Side-chain substitutions in a nanobody against a HEPN domain protein

The target is a HEPN domain-containing protein from a Planctomycetota bacterium: MKKDVQKHLESAEDFLRESEYLYSGGFFRGTIGRAYYAMFHAATALLLHKGIERSSHHAIISAFGEYLAQPRVVDPKFHKYFIEAFTLRNDCDYLAPFAPEEAQARTTLQRAREFVATCRELCL

The starting binder is a nanobody: QVQLVESGGGLVQAGGSLRLSCAASRRIDDLNSMAWFRQAPGKEREFVAKIYWVSGFTTYGDSVKGRFTISRDKGKNTVYLQMDSLKPEDTAVYYCAAWSLSNFSKDPLRADYWGQGTQVTVSS

The two are predicted to dock like this:
């Protein structure tokens, strides 16, 4: 496994641990944000493993859809999970007043766990 | 070309109920979310309710919580707004909005599609 791919997978796992800690503390906005970053780093790692490099959040999400979800390298549900996590994080920041509920945070974290595990597995 | 078409508006007495519908003129592939906004004369457009298409989670503006319910029919790309316990201050043009999975704008008012609006008038 290339060094940069491994570093992104490690970052993804770190963000998952942060997300889980924030969830247990009742910090649901933070849970969603860290879960999104976990997905972002896992997606970046898998794309790099496939020889695809992008430099922005939008470009990574789009490349994940085009190169991984559409050809069914991953289940297409993961692209939808990724986009919903991005949207929820953005709404938490800009759609005031917005206070995410426990169920939204829990679901986003559960999806991030599955997403990261899938990306790590495909990098082996 | 996709157009959103609202229906169900009208004149109702305070305490009454209305149900709004919003349907796309053609199928919207890869729908991310749909929402209702409203605008009273001389006021800024106000967020009413949003539904996240994949999860089904909902979010409401403070002025309508407990009185309004947003719901969806995934098969028809249709969103509904059940409005109960209507008040004269709910009088406005109600607009439907939709975001595709490819929309990464941070501005929550930059939807891909907007309806023409439907008038709701609540008399005392």
């Amino acid at each position: 496994m290339k060094k940069d791919v491994q570093k992104h997978l490690e970052s993804a796992e770190d963000f998952l641990r942060e997300s889980e800690y924030l969830y247990s503390g009742g910090f649901f906005r933070g849970t969603i944000g860290r879960a999104y970053y976990a997905m972002f780093h896992a997606a970046t790692a898998l794309l790099l493993h496939k020889g695809i490099e992008r430099s922005s959040h939008h470009a990574i999400i789009s490349a994940f859809g085009e190169y991984l979800a559409q050809p069914r390298v991953v289940d297409p549900k993961f692209h939808k999970y990724f986009i919903e996590a991005f949207t929820l994080r953005n709404d938490c920041d800009y759609l005031a007043p917005f206070a995410p509920e426990e169920a939204q945070a829990r679901t986003t974290l559960q999806r991030a766990r599955e997403f990261v595990a899938t990306c790590r597995e495909l990098c082996l | 070309q996709v157009q959103l078409v609202e229906s169900g508006g009208g004149l109702v007495q305070a305490g009454g109920s209305l149900r709004l519908s919003c349907a796309a003129s053609r199928r919207i592939d890869d729908l991310n979310s749909m929402a209702w906004f409203r605008q009273a004369p001389g006021k800024e457009r106000e967020f009413v309710a949003k539904i996240y298409w994949v999860s089904g989670f909902t979010t409401y503006g403070d002025s309508v919580k407990g009185r309004f319910t947003i719901s969806r029919d995934k098969g028809k790309n249709t969103v509904y707004l059940q409005m109960d316990s209507l008040k004269p201050e709910d009088t406005a043009v109600y607009y439907c909005a939709a975001w595709s999975l490819s929309n990464f704008s941070k501005d929550p008012l930059r939807a891909d599609y907007w309806g023409q609006g439907t008038q709701v008038t609540v008399s005392s």

Residues are numbered sequentially along each chain, without antibody numbering. All structures and binding effects here are computed, and confirming them would take experiments.

The site is mostly helical, with a loop around target L95 to F98. The binder's CDR1 touches target T87, CDR2 spans target E84, D91 and A103 to T107, and CDR3 reaches target H58, I61, F86 and Y94. Each variant is built on and compared with the reference, the best design so far, initially the starting nanobody.

Could you say whether K50R, F104Y and P108Y together are likely to hurt the interaction?

Prediction: Yes, they likely do. In CDR2, R50 keeps the salt bridge to target D91, but the pose shifts. In CDR3, Y104 leaves target H58, I61 and F86 for G65, Q70 and H79, while Y108 moves from target Y94 and L95 to I61, S62 and I83. Binder N32 loses its hydrogen bond to target T87. No single substitution can be blamed.

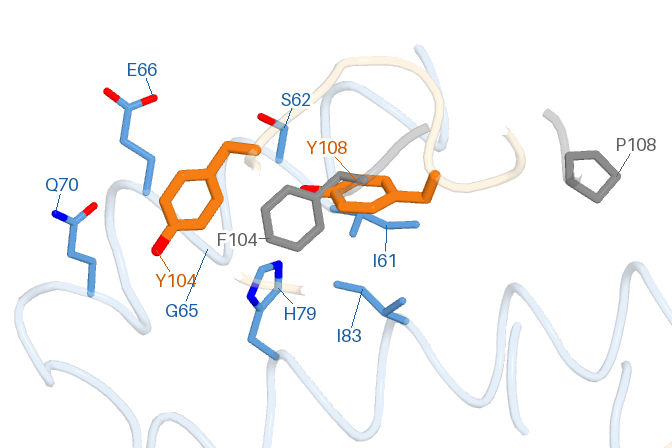
F104Y and P108Y near target I61, S62, Q70 and I83, with the old binder laid onto the new pose, old side chains gray, new ones orange and target residues blue. Dashes in these pictures mark polar contacts in a single prediction; the discussion ignores those that don't recur across predictions.

Is it true that F104Q binds more poorly than the reference?

Prediction: Yes, it does. Glutamine still touches target H58 and I61 and adds a hydrogen bond to S62, but loses F86. A polar amide is probably a poor replacement for a ring in this largely hydrophobic patch.

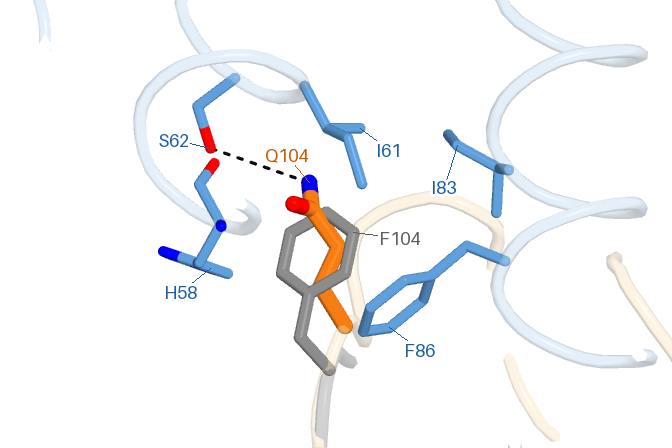
F104Q beside target H58, I61, S62 and F86.

Would you keep or drop F57N?

Prediction: Drop it; binding suffers badly. In CDR2, F57 lies against target A103, Q104 and T107, whereas the asparagine variant finds no reliable binding position. The small polar side chain presumably cannot cover that helix surface.

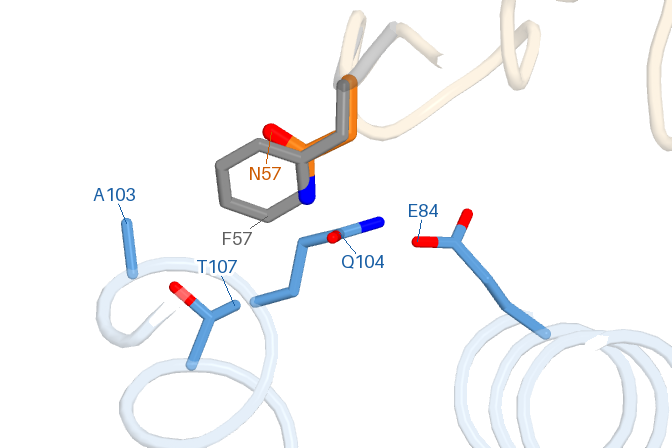
F57N laid onto the earlier pose, near target A103, Q104 and T107.

Tighter or looser binding after N32D, V54S and F104L?

Prediction: Much looser. In the reference, N32 hydrogen-bonds to target T87, V54 rests on target K80, and F104 sits in the hydrophobic patch. The variant has no dependable pose, so the three effects cannot be separated.

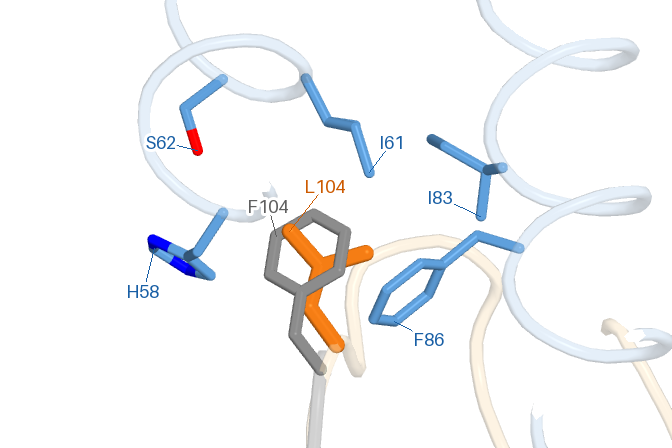
F104L beside target H58, I61, I83 and F86.

Is Y52K harmful or helpful?

Prediction: Very harmful, apparently. This CDR2 tyrosine both contacts target L88 and hydrogen-bonds to D91. Lysine might pair with the aspartate, yet no convincing complex emerges, suggesting that charge cannot replace the ring and its hydroxyl.

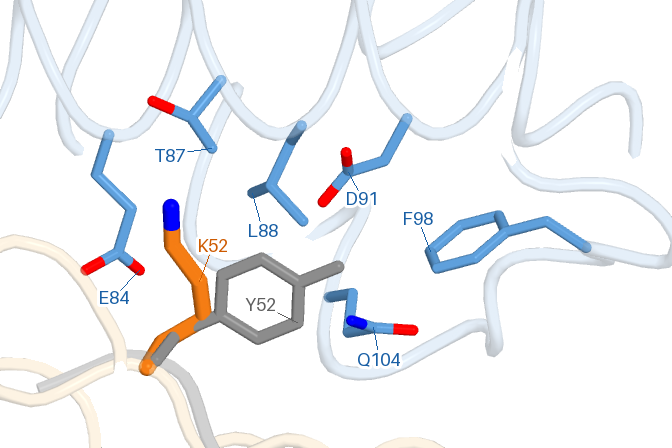
Y52K laid onto the earlier pose, near target E84, L88 and D91.

Would you expect S55F, F57I and P108L to loosen the binder's hold?

Prediction: Yes, greatly, leaving its placement uncertain. S55 in CDR2 makes backbone and side-chain hydrogen bonds to target E84, and phenylalanine lacks the hydroxyl for the latter. Reshaping the contacts of position 57 with target T107 and position 108 with target Y94 and L95 may also contribute.

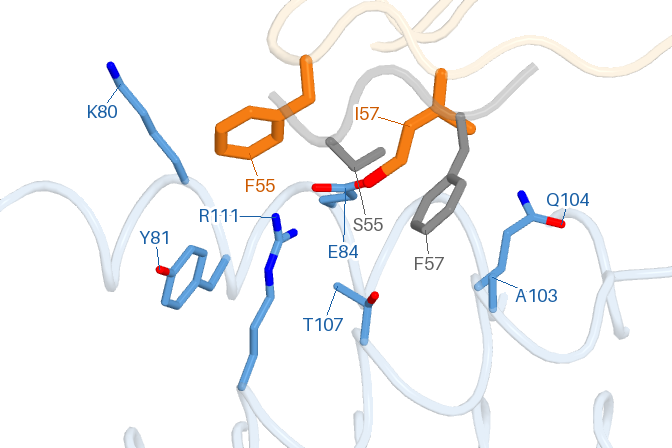
F57I and S55F near target E84, Q104, T107 and R111.

Are K50H, F57Y and T59L likely to hurt the interaction?

Prediction: Yes, severely, and no trustworthy pose remains. Histidine is shorter than lysine and mostly neutral, so it would struggle to keep the salt bridge to target D91. That is only one candidate cause, since F57 against target A103 and T59 against target F98 change too.

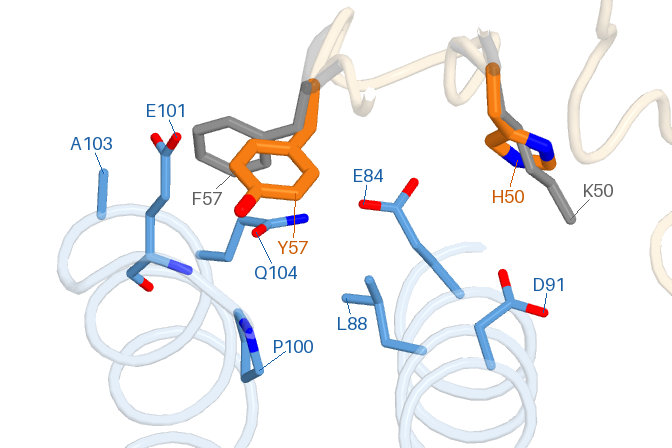
F57Y and K50H laid onto the earlier pose, near target D91, A103 and Q104.

Is it true that N32D alone binds more poorly than the reference?

Prediction: Yes, far more poorly, with no settled pose. Aspartate trades the amide that hydrogen-bonds to target T87 for a negative charge, which nearby target E84 may repel. This substitution could by itself account for the earlier result with V54S and F104L.

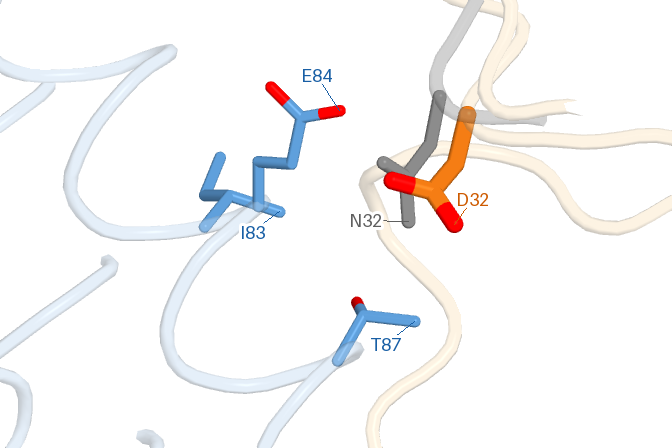
N32D near target I83, E84 and T87.

Would you keep or drop the variant with N32Q, F57L and F104L?

Prediction: Keep it; binding improves. The longer, still neutral Q32 retains the hydrogen bond to target T87 and also lies against I83 and T87. L57 preserves the contacts with target A103, Q104 and T107, and L104 adds target I83 to H58, I61 and F86. Neither site seems to require a ring, though credit belongs to the trio. This becomes the reference.

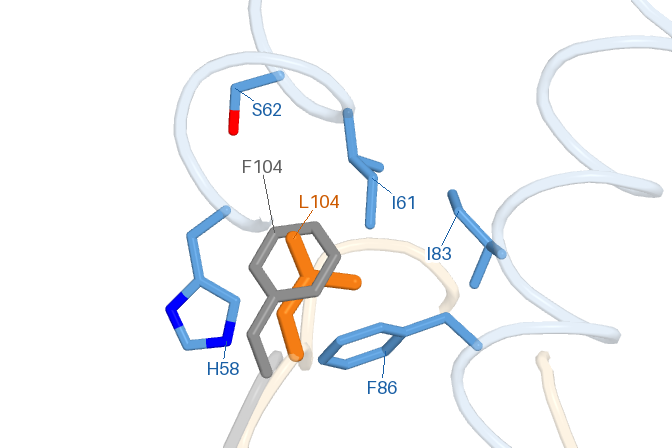
F104L among target H58, I61, I83 and F86.

Tighter or looser after S55A, L57W and K106P?

Prediction: Far looser. A55 keeps only the backbone hydrogen bond to target E84. Bulky W57 trades target A103 for L88, and P106 in CDR3 only grazes target N90, where lysine made firm contact. Binder K65 also loses a salt bridge to target E101. The damage may well be shared.

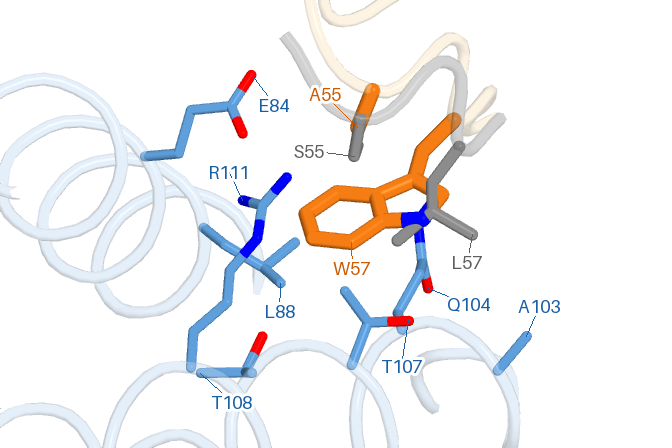
L57W and S55A near target E84, L88, Q104 and T107.

Is T58S harmful or helpful?

Prediction: Helpful, apparently. This CDR2 position only brushes target Q104 with either residue, and serine also skims E101. Binder V54 gains a backbone hydrogen bond to target E84, so removing a methyl may let the loop settle, although the direct contacts explain little. S58 joins the reference.

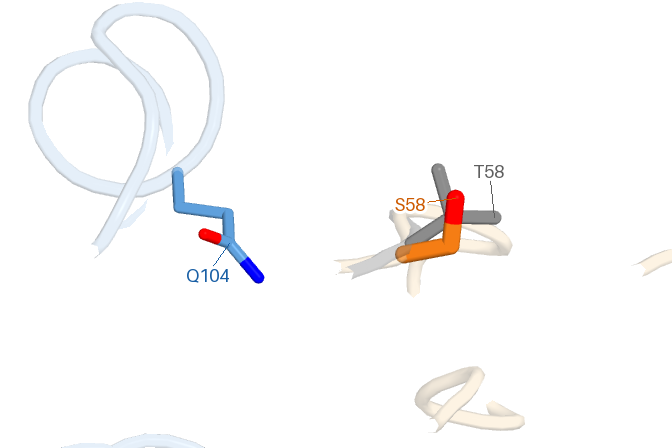
T58S near target Q104.

Would you expect P108Y alone to loosen the hold?

Prediction: Yes, it loosens. Proline touches both target Y94 and L95, while tyrosine keeps only L95, and the salt bridge from binder K65 to target E101 disappears. The compact, rigid proline probably fits better and helps shape CDR3.

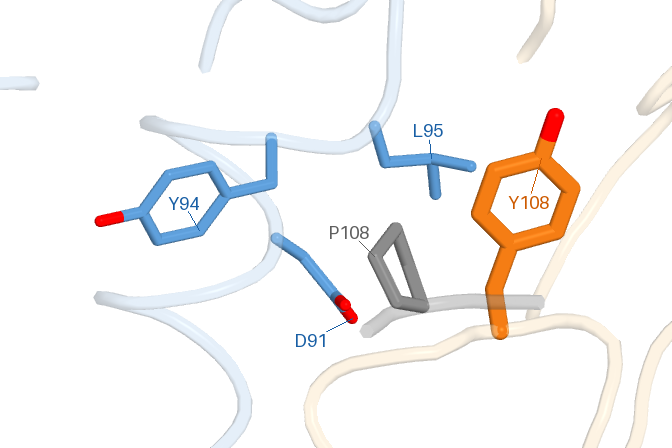
P108Y beside target D91, Y94 and L95.

Are L104M, K106H and P108W likely to hurt the interaction?

Prediction: Yes, substantially. M104 loses target I83, and W108, like tyrosine before it, loses target Y94. H106 gains a hydrogen bond to target N90, touches Y94 and removes a positive charge near target R89, but these apparent gains do not rescue the combination.

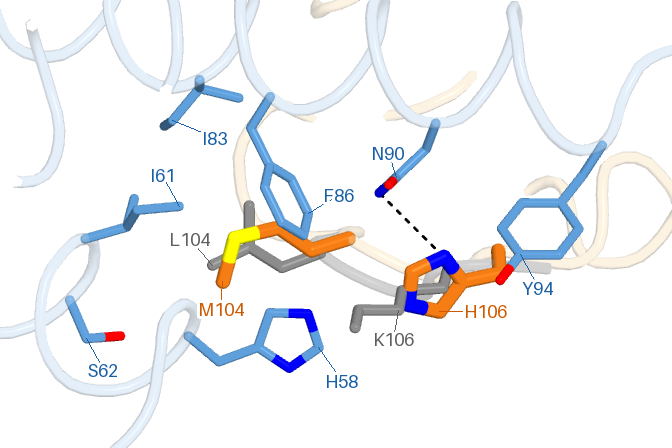
L104M and K106H near target I61, I83, F86, N90 and Y94.

Is it true that V54D binds more poorly than the reference?

Prediction: No, it binds more strongly. Aspartate keeps the backbone hydrogen bond to target E84, contacts K80 and forms a salt bridge with R111. That pairing seems to outweigh the like charge of E84 close by. D54 is carried forward.

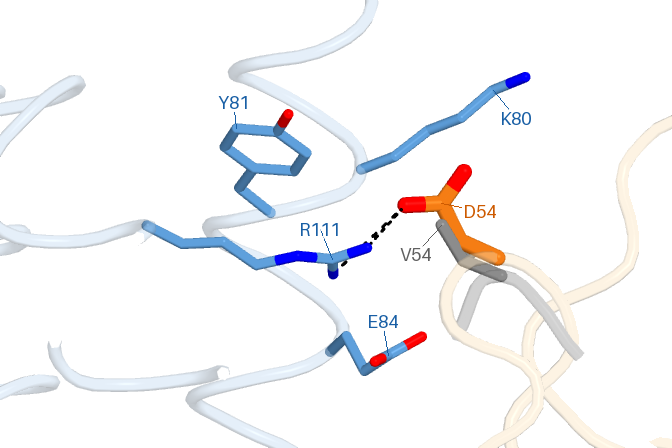
V54D among target K80, Y81, E84 and R111.

Would you keep or drop Y52N?

Prediction: Drop it; binding falls sharply. Asparagine hydrogen-bonds to target E84 but gives up the packing on E84, T87 and L88 and the hydrogen bond to D91. Binder D54 also loses its salt bridge. As with lysine, the missing ring and hydroxyl are the likely cause.

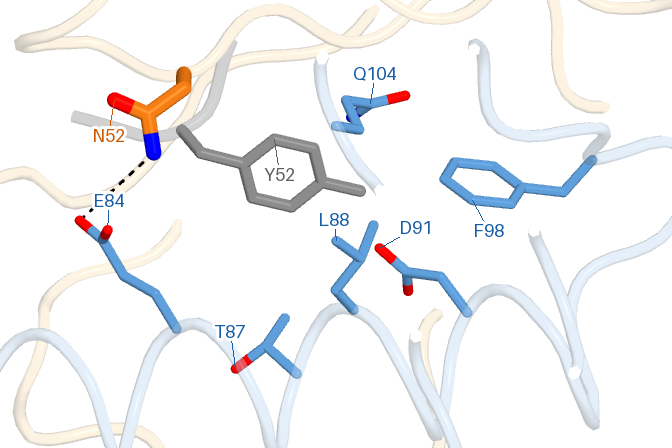
Y52N near target E84, T87, L88 and D91.

Tighter or looser after S55L, L57R and S105G?

Prediction: Much looser, with no credible pose. L55 removes the hydroxyl that bonds to target E84, and R57 brings a long charged chain to where leucine covered target A103 and T107. In CDR3, S105 has no lasting target contact, but glycine could make the loop floppier. Their individual shares are unknown.

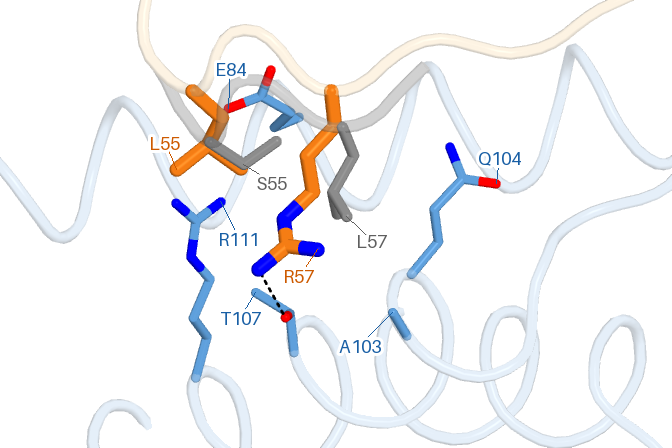
L57R and S55L near target E84, Q104, T107 and R111.

The best design carries N32Q, V54D, F57L, T58S and F104L. It is predicted to bind far better than the start, with a confidently modelled interface: QVQLVESGGGLVQAGGSLRLSCAASRRIDDLQSMAWFRQAPGKEREFVAKIYWDSGLSTYGDSVKGRFTISRDKGKNTVYLQMDSLKPEDTAVYYCAAWSLSNLSKDPLRADYWGQGTQVTVSS

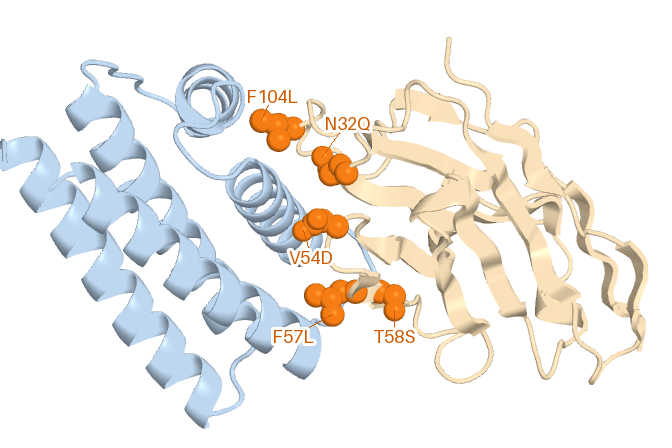
The final complex, with the target pale blue, the binder pale orange and side chains that differ from the start as orange spheres.

For this target, the predictions favor binder Y52 lying across target T87 and L88 and bonding to D91, with a neutral amide at binder position 32 for target T87. They favor hydrophobic side chains at binder positions 57 and 104, against target A103 to T107 and the patch around I61 and F86; leucine serves at both. Aspartate at 54 suits target R111, serine is preferred to threonine at 58, and proline at 108 fits target Y94 and L95. Binder K50 and S55, partners of target D91 and E84, look worth keeping, though they change only in combinations.

The predictions disfavor aspartate at 32, lysine or asparagine at 52, asparagine at 57, glutamine at 104 and large aromatics at 108. An acidic side chain appears welcome where it can reach a basic partner, and a new hydrogen bond does not appear to repay lost hydrophobic packing.